# A helical minibinder and its interface with a Eubacterium DUF3800 protein

The starting design was a 75-residue minibinder that laid an N-terminal loop and two helices against its target, a DUF3800 domain-containing protein from Eubacterium.

Target sequence: MNKNIYVIFRNDGFFGDDVKFEVIRIISYIPKQEFNNIRICIDESGQNSKGIRREWLKKFVRENLFDINKIYADSEVDIACDITEINIFIAVMYLFGIKVYYGNTYVIPDQVYVGEIQKIIKRKLKEHPMCIAKASPEERAVVIDIILDIFDNLWLDYRKKCNS

Starting design: SKEEYLVDEDKALFLELLNKALAEFKKFYDRQKAINDAIYGAGNEEAEAKFDKWMTKQADEMLNPVVREFTRRLQ

The predicted pose of the binder on its target:
């Protein structure tokens, strides 16, 4: 299976010199033989568009989850606006064997988030038994729906746990 | 089996191709933003949200061919 290397940037305004230097720097970490698999994703959302950024991240997962080899970003702010959302995303990627890098530095997931999300995925998959590695298109849709539900509900549920 | 990475000459070529694509995208973006603001009013949150989502897609569609052309030229 030919999987993509996604390079994600958030453009907090007009395309400036920073974006092009960041793109060059990041692709310099990638071997030339991998270049056919590179996909650049630029979120043109304004810096005050938190809901749009969350929707963008969900759409990215919906469209690409099973096509991701690895992800590069310049920093965590290119992933999401909220540290909780960032941690959930990184943990989900880790559970699917997808490495995330800030620059050339591997991002180590928060193991508390990994543990909680893994429990939720296992619980929900008891209702839909499958082998994720061999999932059909229909089974992949179930997995994607579970992940998107986790984003919506865990963002809310995790905050409730922290406040109790 | 040998991993080959970009050298300075490769980076210069990529920068040239990227600058050209970004300049064309800048012209497109500025024109479309002006039209959007004229129709819906600057600061209209709903219109800006839809515009940003559309521009994200356009940026991807305009910039990824740069990587593919660059890859072709590295051969």
């Amino acid at each position: 299976m030919n999987k993509n290397i996604y390079v994600i940037f958030r453009n907090d305004g007009f395309f400036g010199d920073d974006v092009k230097f960041e793109v060059i720097r990041i692709i310099s970490y990638i071997p030339k033989q991998e270049f056919n698999n590179i996909r650049i994703c630029i979120d043109e959302s304004g810096q005050n568009s938190k809901g749009i950024r969350r929707e963008w991240l969900k759409k990215f997962v919906r469209e690409n989850l099973f096509d991701i080899n690895k992800i590069y970003a310049d920093s965590e702010v290119d992933i999401a606006c909220d540290i909780t959302e960032i941690n959930i995303f990184i943990a989900v990627m880790y559970l699917f064997g997808i490495k995330v890098y800030y620059g050339n530095t591997y991002v180590i997931p928060d193991q508390v988030y990994v543990g909680e999300i893994q429990k939720i995925i296992k619980r929900k998959l008891k209702e839909h038994p499958m082998c994720i590695a061999k999932a059909s298109p229909e089974e992949r849709a179930v997995v994607i729906d579970i992940i998107l539900d986790i984003f919506d509900n865990l963002w809310l549920d995790y905050r409730k746990k922290c406040n109790s | 089996s040998k991993e080959e990475y970009l050298v300075d000459e490769d980076k210069a070529l990529f920068l040239e191709l990227l600058n050209k694509a970004l300049a064309e995208f800048k012209k497109f973006y500025d024109r479309q933003k002006a039209i959007n603001d004229a129709i819906y009013g600057a600061g209209n949150e709903e219109a800006e949200a839809k515009f940003d989502k559309w521009m994200t897609k356009q940026a991807d569609e305009m910039l990824n061919p740069v990587v593919r052309e660059f890859t072709r030229r590295l051969q």

The binder's loop ran past target Pro31 and Lys32. Helix 1 covered target Lys20, Val23, Ile24 and Ile27 and reached the target loop bearing Phe14 and Phe15. Helix 2 rested on target Phe35 and hydrogen-bonded to a target strand at Ile40 and Ile42. All structures and changes in binding described here were computed, not measured.

## The helices and the approach to helix 1

Trial 1 combined F14D, L22M and N64D. Binder Phe14 had covered target Val23, Ile24 and Ile27, Leu22 had touched target Phe15 and Lys20, and Asn64 had hydrogen-bonded to the backbone of target Ile40. The mutations made predicted binding much weaker, and no reliable pose emerged. Burying charge against hydrophobic residues and losing the asparagine's hydrogen-bond donor were both plausible causes.

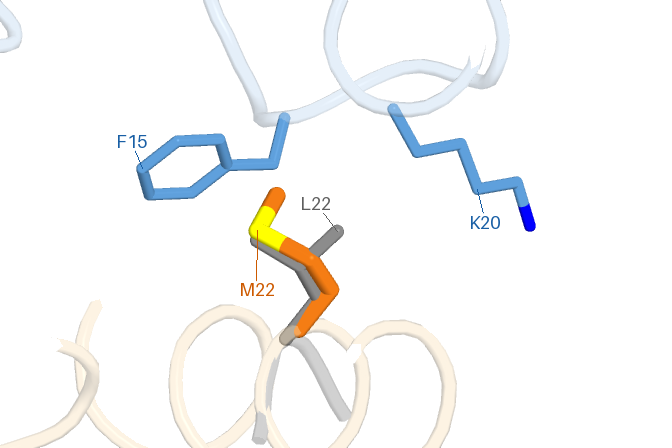
L22M overlaid on the earlier pose, with the old side chain gray, the new one orange, and target Phe15 and Lys20 blue. Throughout, dashed lines are the polar contacts of just the one model drawn; some don't hold up in repeat predictions, and the text doesn't count them.

Trial 2 introduced L6K, D52P and F70Y. Binder Leu6 had nestled among target Ile27, Ser28, Lys32 and Phe35, Phe70 had also met target Phe35, and Asp52 had no lasting partner. Placed in the running best, the set shifted modelled binding very unfavorably, leaving the binder's position uncertain. Lysine may have suited the largely nonpolar site poorly, or proline may have disrupted helix 2.

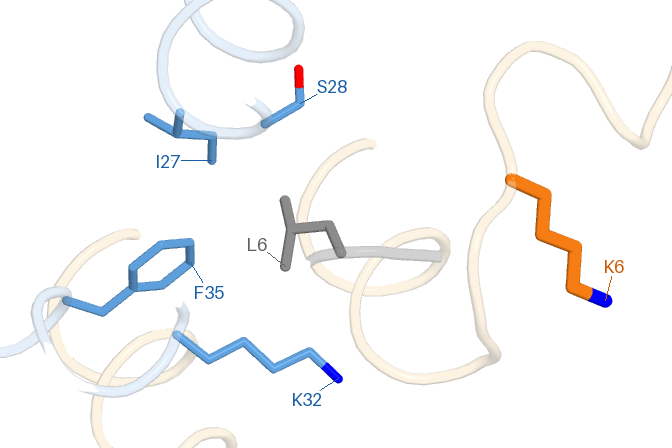
L6K overlaid on the earlier pose, with target Ile27, Ser28, Lys32 and Phe35.

Trial 3 paired T56K and T71V in helix 2, where Thr56 had grazed target Ile42, Asp43 and Glu44 and Thr71 had leaned on target Phe35. The predicted effect was unfavorable. Without a trustworthy pose, the contacts could not explain why.

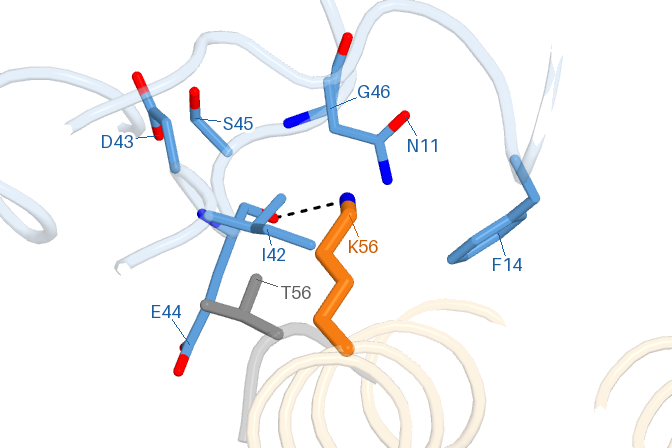
T56K near target Asn11, Ile42, Asp43 and Glu44.

Trial 4 put N19D and K26E into helix 1, where Asn19 had hydrogen-bonded to target Lys20 and Lys26 had lain against target Phe14. The pair made computed binding little different. Binder Asp19 formed a salt bridge with target Lys20, while Glu26 kept no regular contact, so a gain may have offset a loss. The starting design remained the running best.

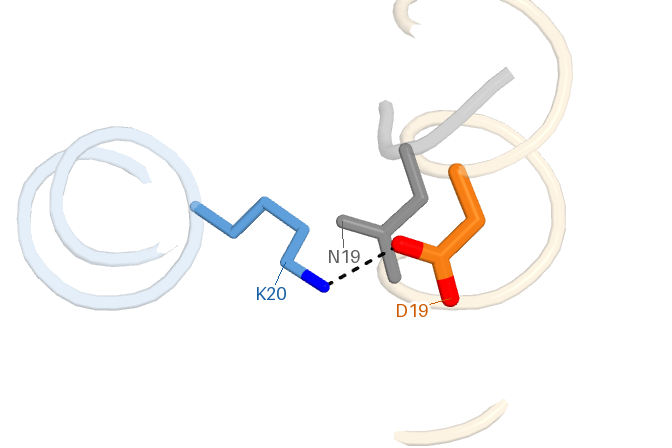
N19D beside target Lys20.

## The N-terminal loop

Trial 5 tested E3F, replacing a glutamate that had rested on target Pro31. This shifted predicted binding very unfavorably, and the binder could not be placed with confidence. This loop position may prefer a polar side chain to a bulky aromatic ring.

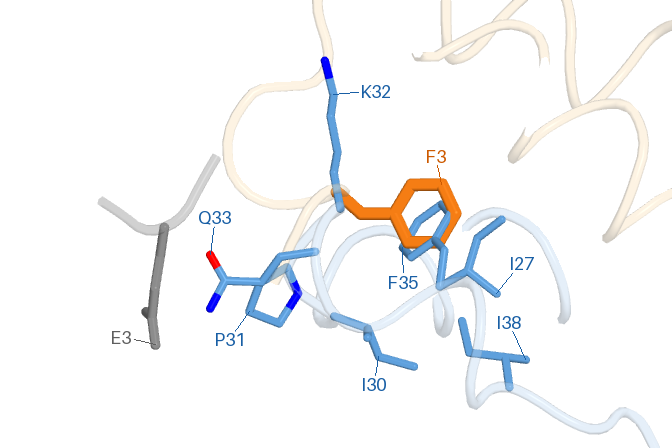
E3F overlaid on the earlier pose, near target Ile30, Pro31, Lys32 and Phe35.

Trial 6 changed its neighbor with K2L; the lysine had only brushed target Gln33. The prediction was strongly unfavorable, with no dependable pose. So light a contact did not explain the loss, although both single mutations suggested that the loop's tip tolerated hydrophobic residues badly.

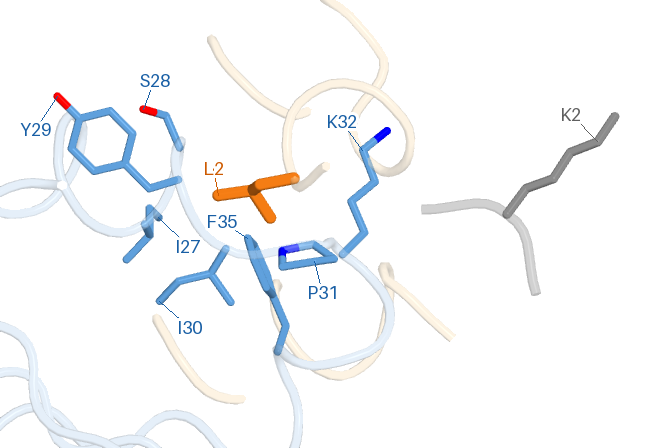
K2L overlaid on the earlier pose, near target Tyr29, Pro31 and Lys32.

## The target strand and the neighboring hydrophobic surface

Trial 7 made D60E in helix 2, where Asp60 had hydrogen-bonded to the backbone of target Ile42. The mutation made predicted binding much stronger and was carried forward. Binder Glu60 kept that bond and added packing against target Cys41 and Ile42, although binder Leu22 lost touch with target Phe15. Glutamate's extra methylene probably let the same charge reach the strand more comfortably.

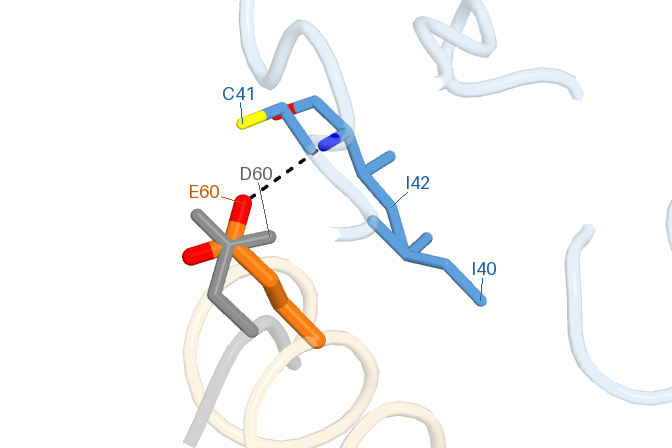
D60E beside target Ile40, Cys41 and Ile42.

Trial 8 tested R68K. Binder Arg68 had hydrogen-bonded to the backbone of target Phe35 and Ile38 while lying near the positive charge of target Arg39. In the running best, the mutation left modelled binding about where it was. Binder Lys68 had no persistent partner, and the binder's loop gained hydrogen bonds to target Gln33. Reduced repulsion may have helped balance the lost bonds.

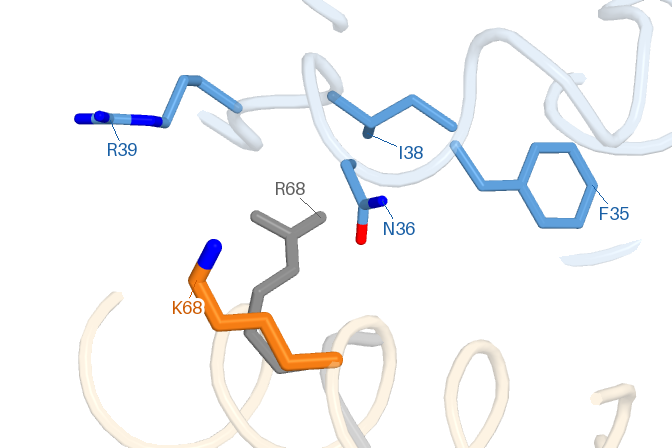
R68K with target Phe35, Asn36, Ile38 and Arg39.

Trial 9 replaced three leucines through L6V, L15P and L22V. Binder Leu6 had occupied its site by target Ile27 and Phe35, Leu15 had touched target Lys20 and Ile24, and Leu22 had met target Lys20. The computed effect was very unfavorable, and the pose was unresolved. Proline, lacking a backbone NH, likely distorted helix 1, and the shorter valines may have packed less well.

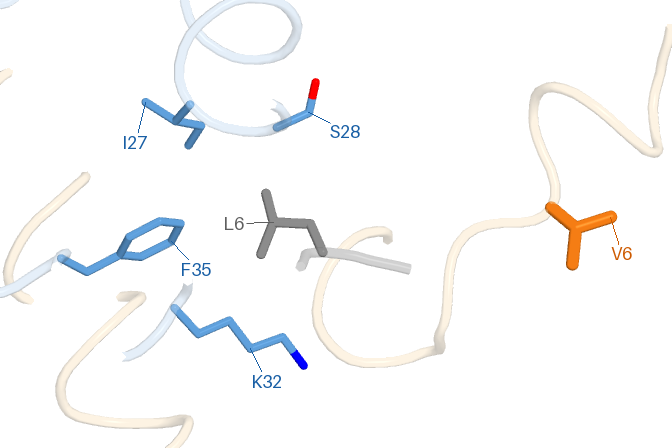
L6V overlaid on the earlier pose, with target Ile27, Ser28, Lys32 and Phe35.

Trial 10 combined E60W and R68I, replacing side chains that had bonded to the target backbone, the first at Ile42 and the second at Phe35 and Ile38. They made predicted binding much weaker. Binder Trp60 touched target Phe9, Phe15, Val19 and Ile42 and hydrogen-bonded to target Asn11, but the original bonds disappeared. Binder Phe25, Lys53 and Thr56 also lost contacts, suggesting that the large ring packed at its neighbors' expense, though R68I may have contributed.

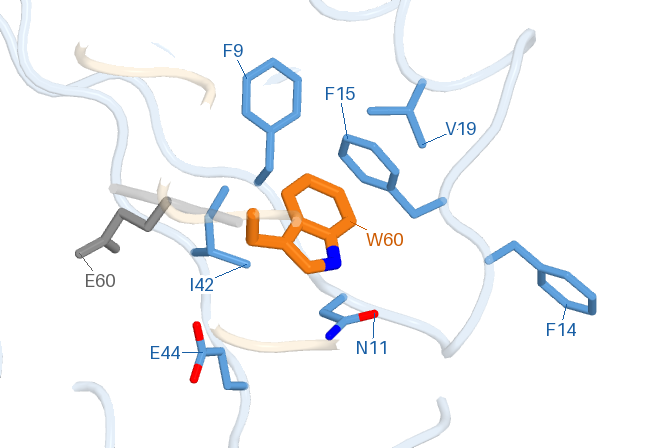
E60W among target Phe9, Asn11, Phe15, Val19 and Ile42.

Trial 11 joined L22F with E48D. Binder Leu22 had rested on target Lys20, whereas Glu48 had no stable contact. The pair shifted modelled binding favorably and entered the running best. Binder Phe22 reached target Phe14, Val19 and Lys20, while Asp48 stayed unengaged. Fuller hydrophobic packing by the ring seemed the likelier explanation, but neither mutation was tested alone.

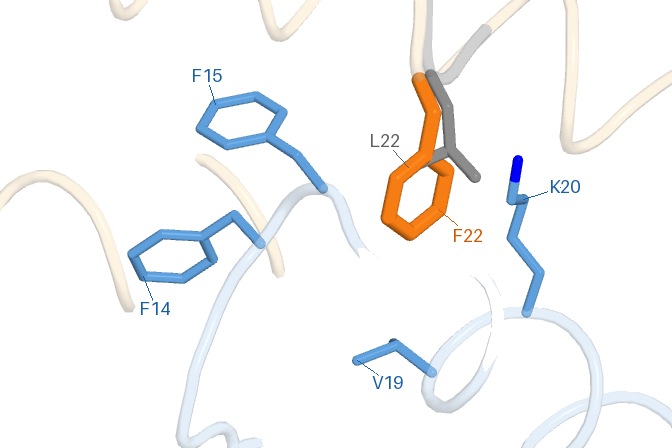
L22F with target Phe14, Phe15, Val19 and Lys20.

## Around target Lys32 and Phe35

Trial 12 paired D10E with F70L. Binder Asp10 had formed a salt bridge with target Lys32, and Phe70 had lain against target Phe35. The prediction showed essentially no effect, and neither was kept. Binder Glu10 added packing to the salt bridge and Leu70 still met target Phe35, but Leu6 lost target Ile27 and Ser28. These changes may have cancelled out.

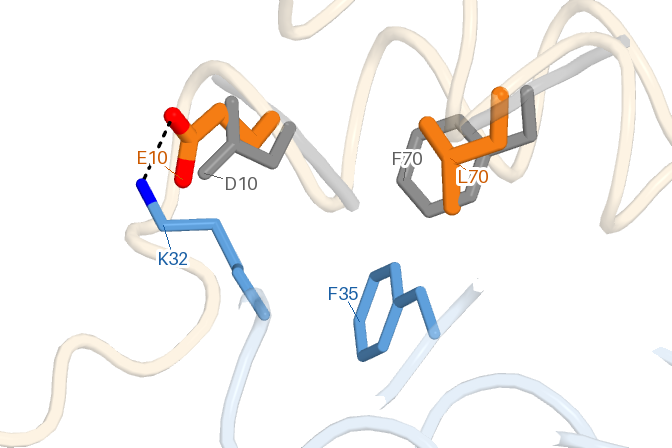
D10E and F70L with target Lys32 and Phe35.

Trial 13 tested E3N at the binder position resting on target Pro31. It made computed binding no different to speak of. Binder Asn3 only skimmed target Lys32, while Glu4 took over the contact with target Pro31, perhaps compensating.

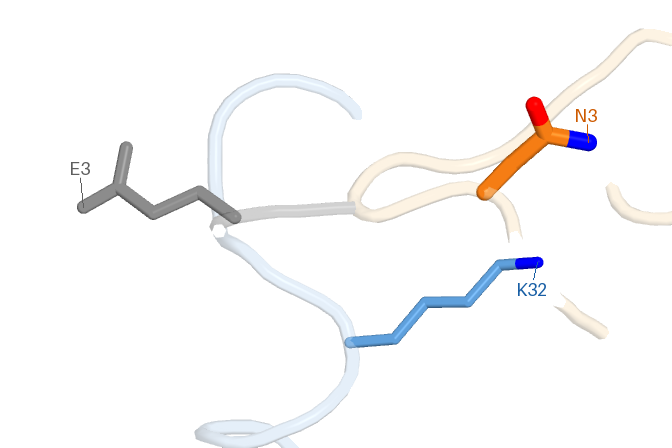
E3N near target Lys32, with the old binder overlaid on the new pose.

Trial 14 combined E3S, D10E and P65A. Binder Glu3 had touched target Pro31, Asp10 had paired with target Lys32, and Pro65 had no regular partner. Together they shifted predicted binding favorably and were carried forward. Binder Ser3 and Ser1 hydrogen-bonded to target Lys32, Glu10 packed against that lysine while keeping the salt bridge, and Glu4 met target Pro31. Some contacts with target Phe14 and Phe15 were lost. A better-seated loop or a more regular helix 2 without proline could have explained the gain.

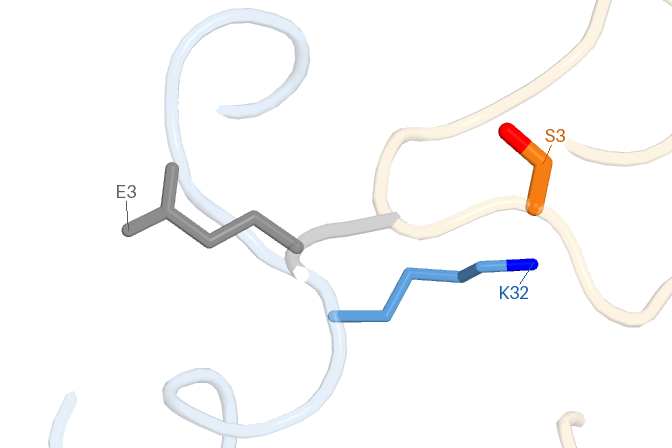
E3S near target Lys32, with the old binder overlaid on the new pose.

## Along the helical faces

Trial 15 made F14Y and T71A. Binder Phe14 had covered target Val23, Ile24 and Ile27, and Thr71 had touched target Phe35. The predicted effect was about neutral. Binder Tyr14 kept the same partners, while Ala71 merely grazed target Phe35 and Asn36. Retaining an aromatic ring probably preserved the packing that mattered.

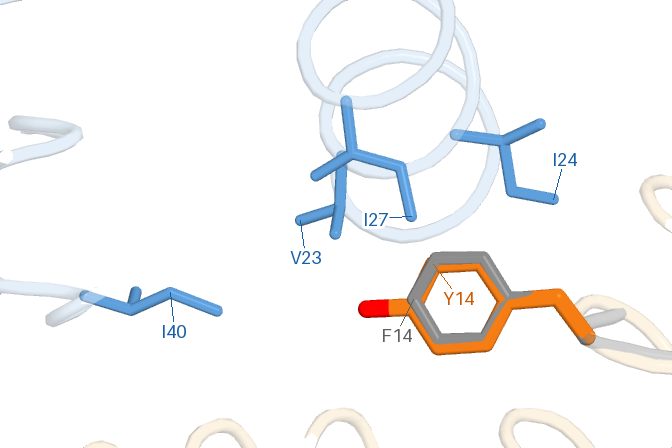
F14Y with target Val23, Ile24, Ile27 and Ile40.

Trial 16 tested A59G, removing a helix 2 methyl group that had contacted target Phe15. This made modelled binding neither clearly stronger nor weaker. Binder Gly59 only brushed target Phe15 and Ile42, suggesting that the methyl had contributed little.

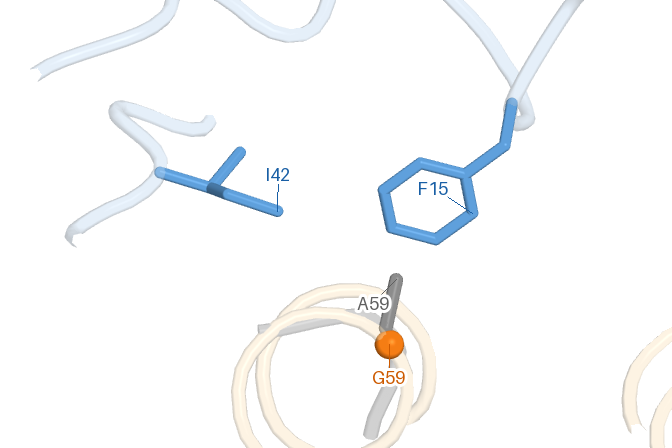
A59G near target Phe15 and Ile42.

Trial 17 introduced K11V in helix 1, where Lys11 had leaned on target Ile24. It left predicted binding roughly where it was. Binder Val11 scarcely reached target Ile24, so the lysine's contact was probably peripheral.

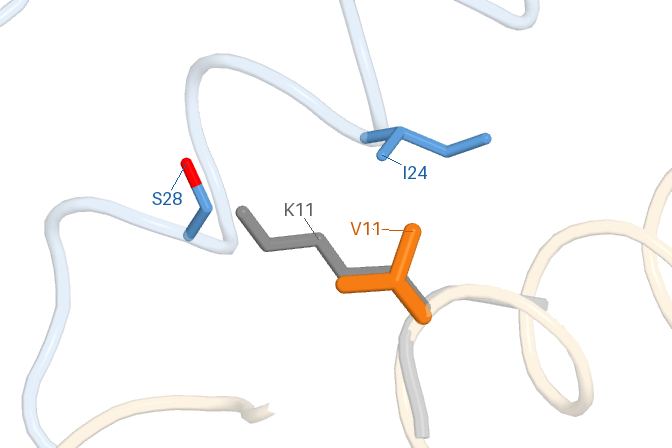
K11V near target Ile24 and Ser28.

## The interface as a whole

The best design overall came from trial 14 and carried E3S, D10E, L22F, E48D, D60E and P65A. Its interface was modelled with confidence, and its predicted binding was far better than the starting design's.

Final design: SKSEYLVDEEKALFLELLNKAFAEFKKFYDRQKAINDAIYGAGNEEADAKFDKWMTKQAEEMLNAVVREFTRRLQ

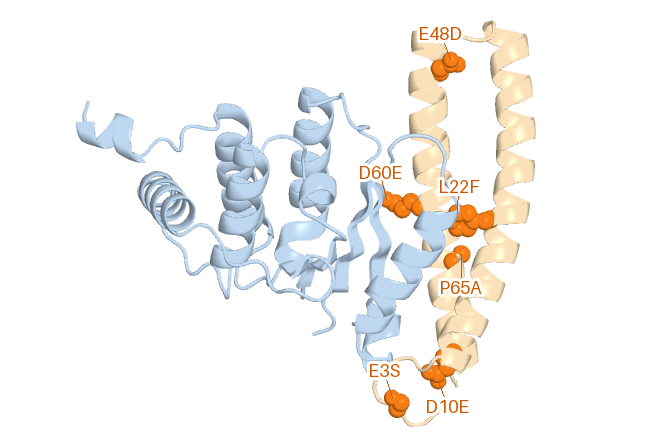
The final complex, with the target pale blue, the binder pale orange, and side chains that differ from the start as orange spheres.

The predictions favored a hydrophobic center bordered by well-placed polar groups. The clearest preference was for glutamate at binder position 60, reaching the target strand at Ile42, with binder Asn64 bonding to target Ile40 nearby. The better designs had binder Leu6 by target Ile27 and Phe35, an aromatic residue at position 14 over the target helix, and Phe22 between target Phe15 and Lys20. Around target Lys32, the best design offered a polar loop containing Ser3 and an acid at position 10. Most of these choices were tested only in combination, so their individual worth remained uncertain.

Binder positions 11, 59 and 68 tolerated valine, glycine and lysine, respectively. The predictions argued against hydrophobic residues at binder positions 2 and 3 and, less directly, against charges on the hydrophobic face, new prolines within the helices and a bulky ring at position 60.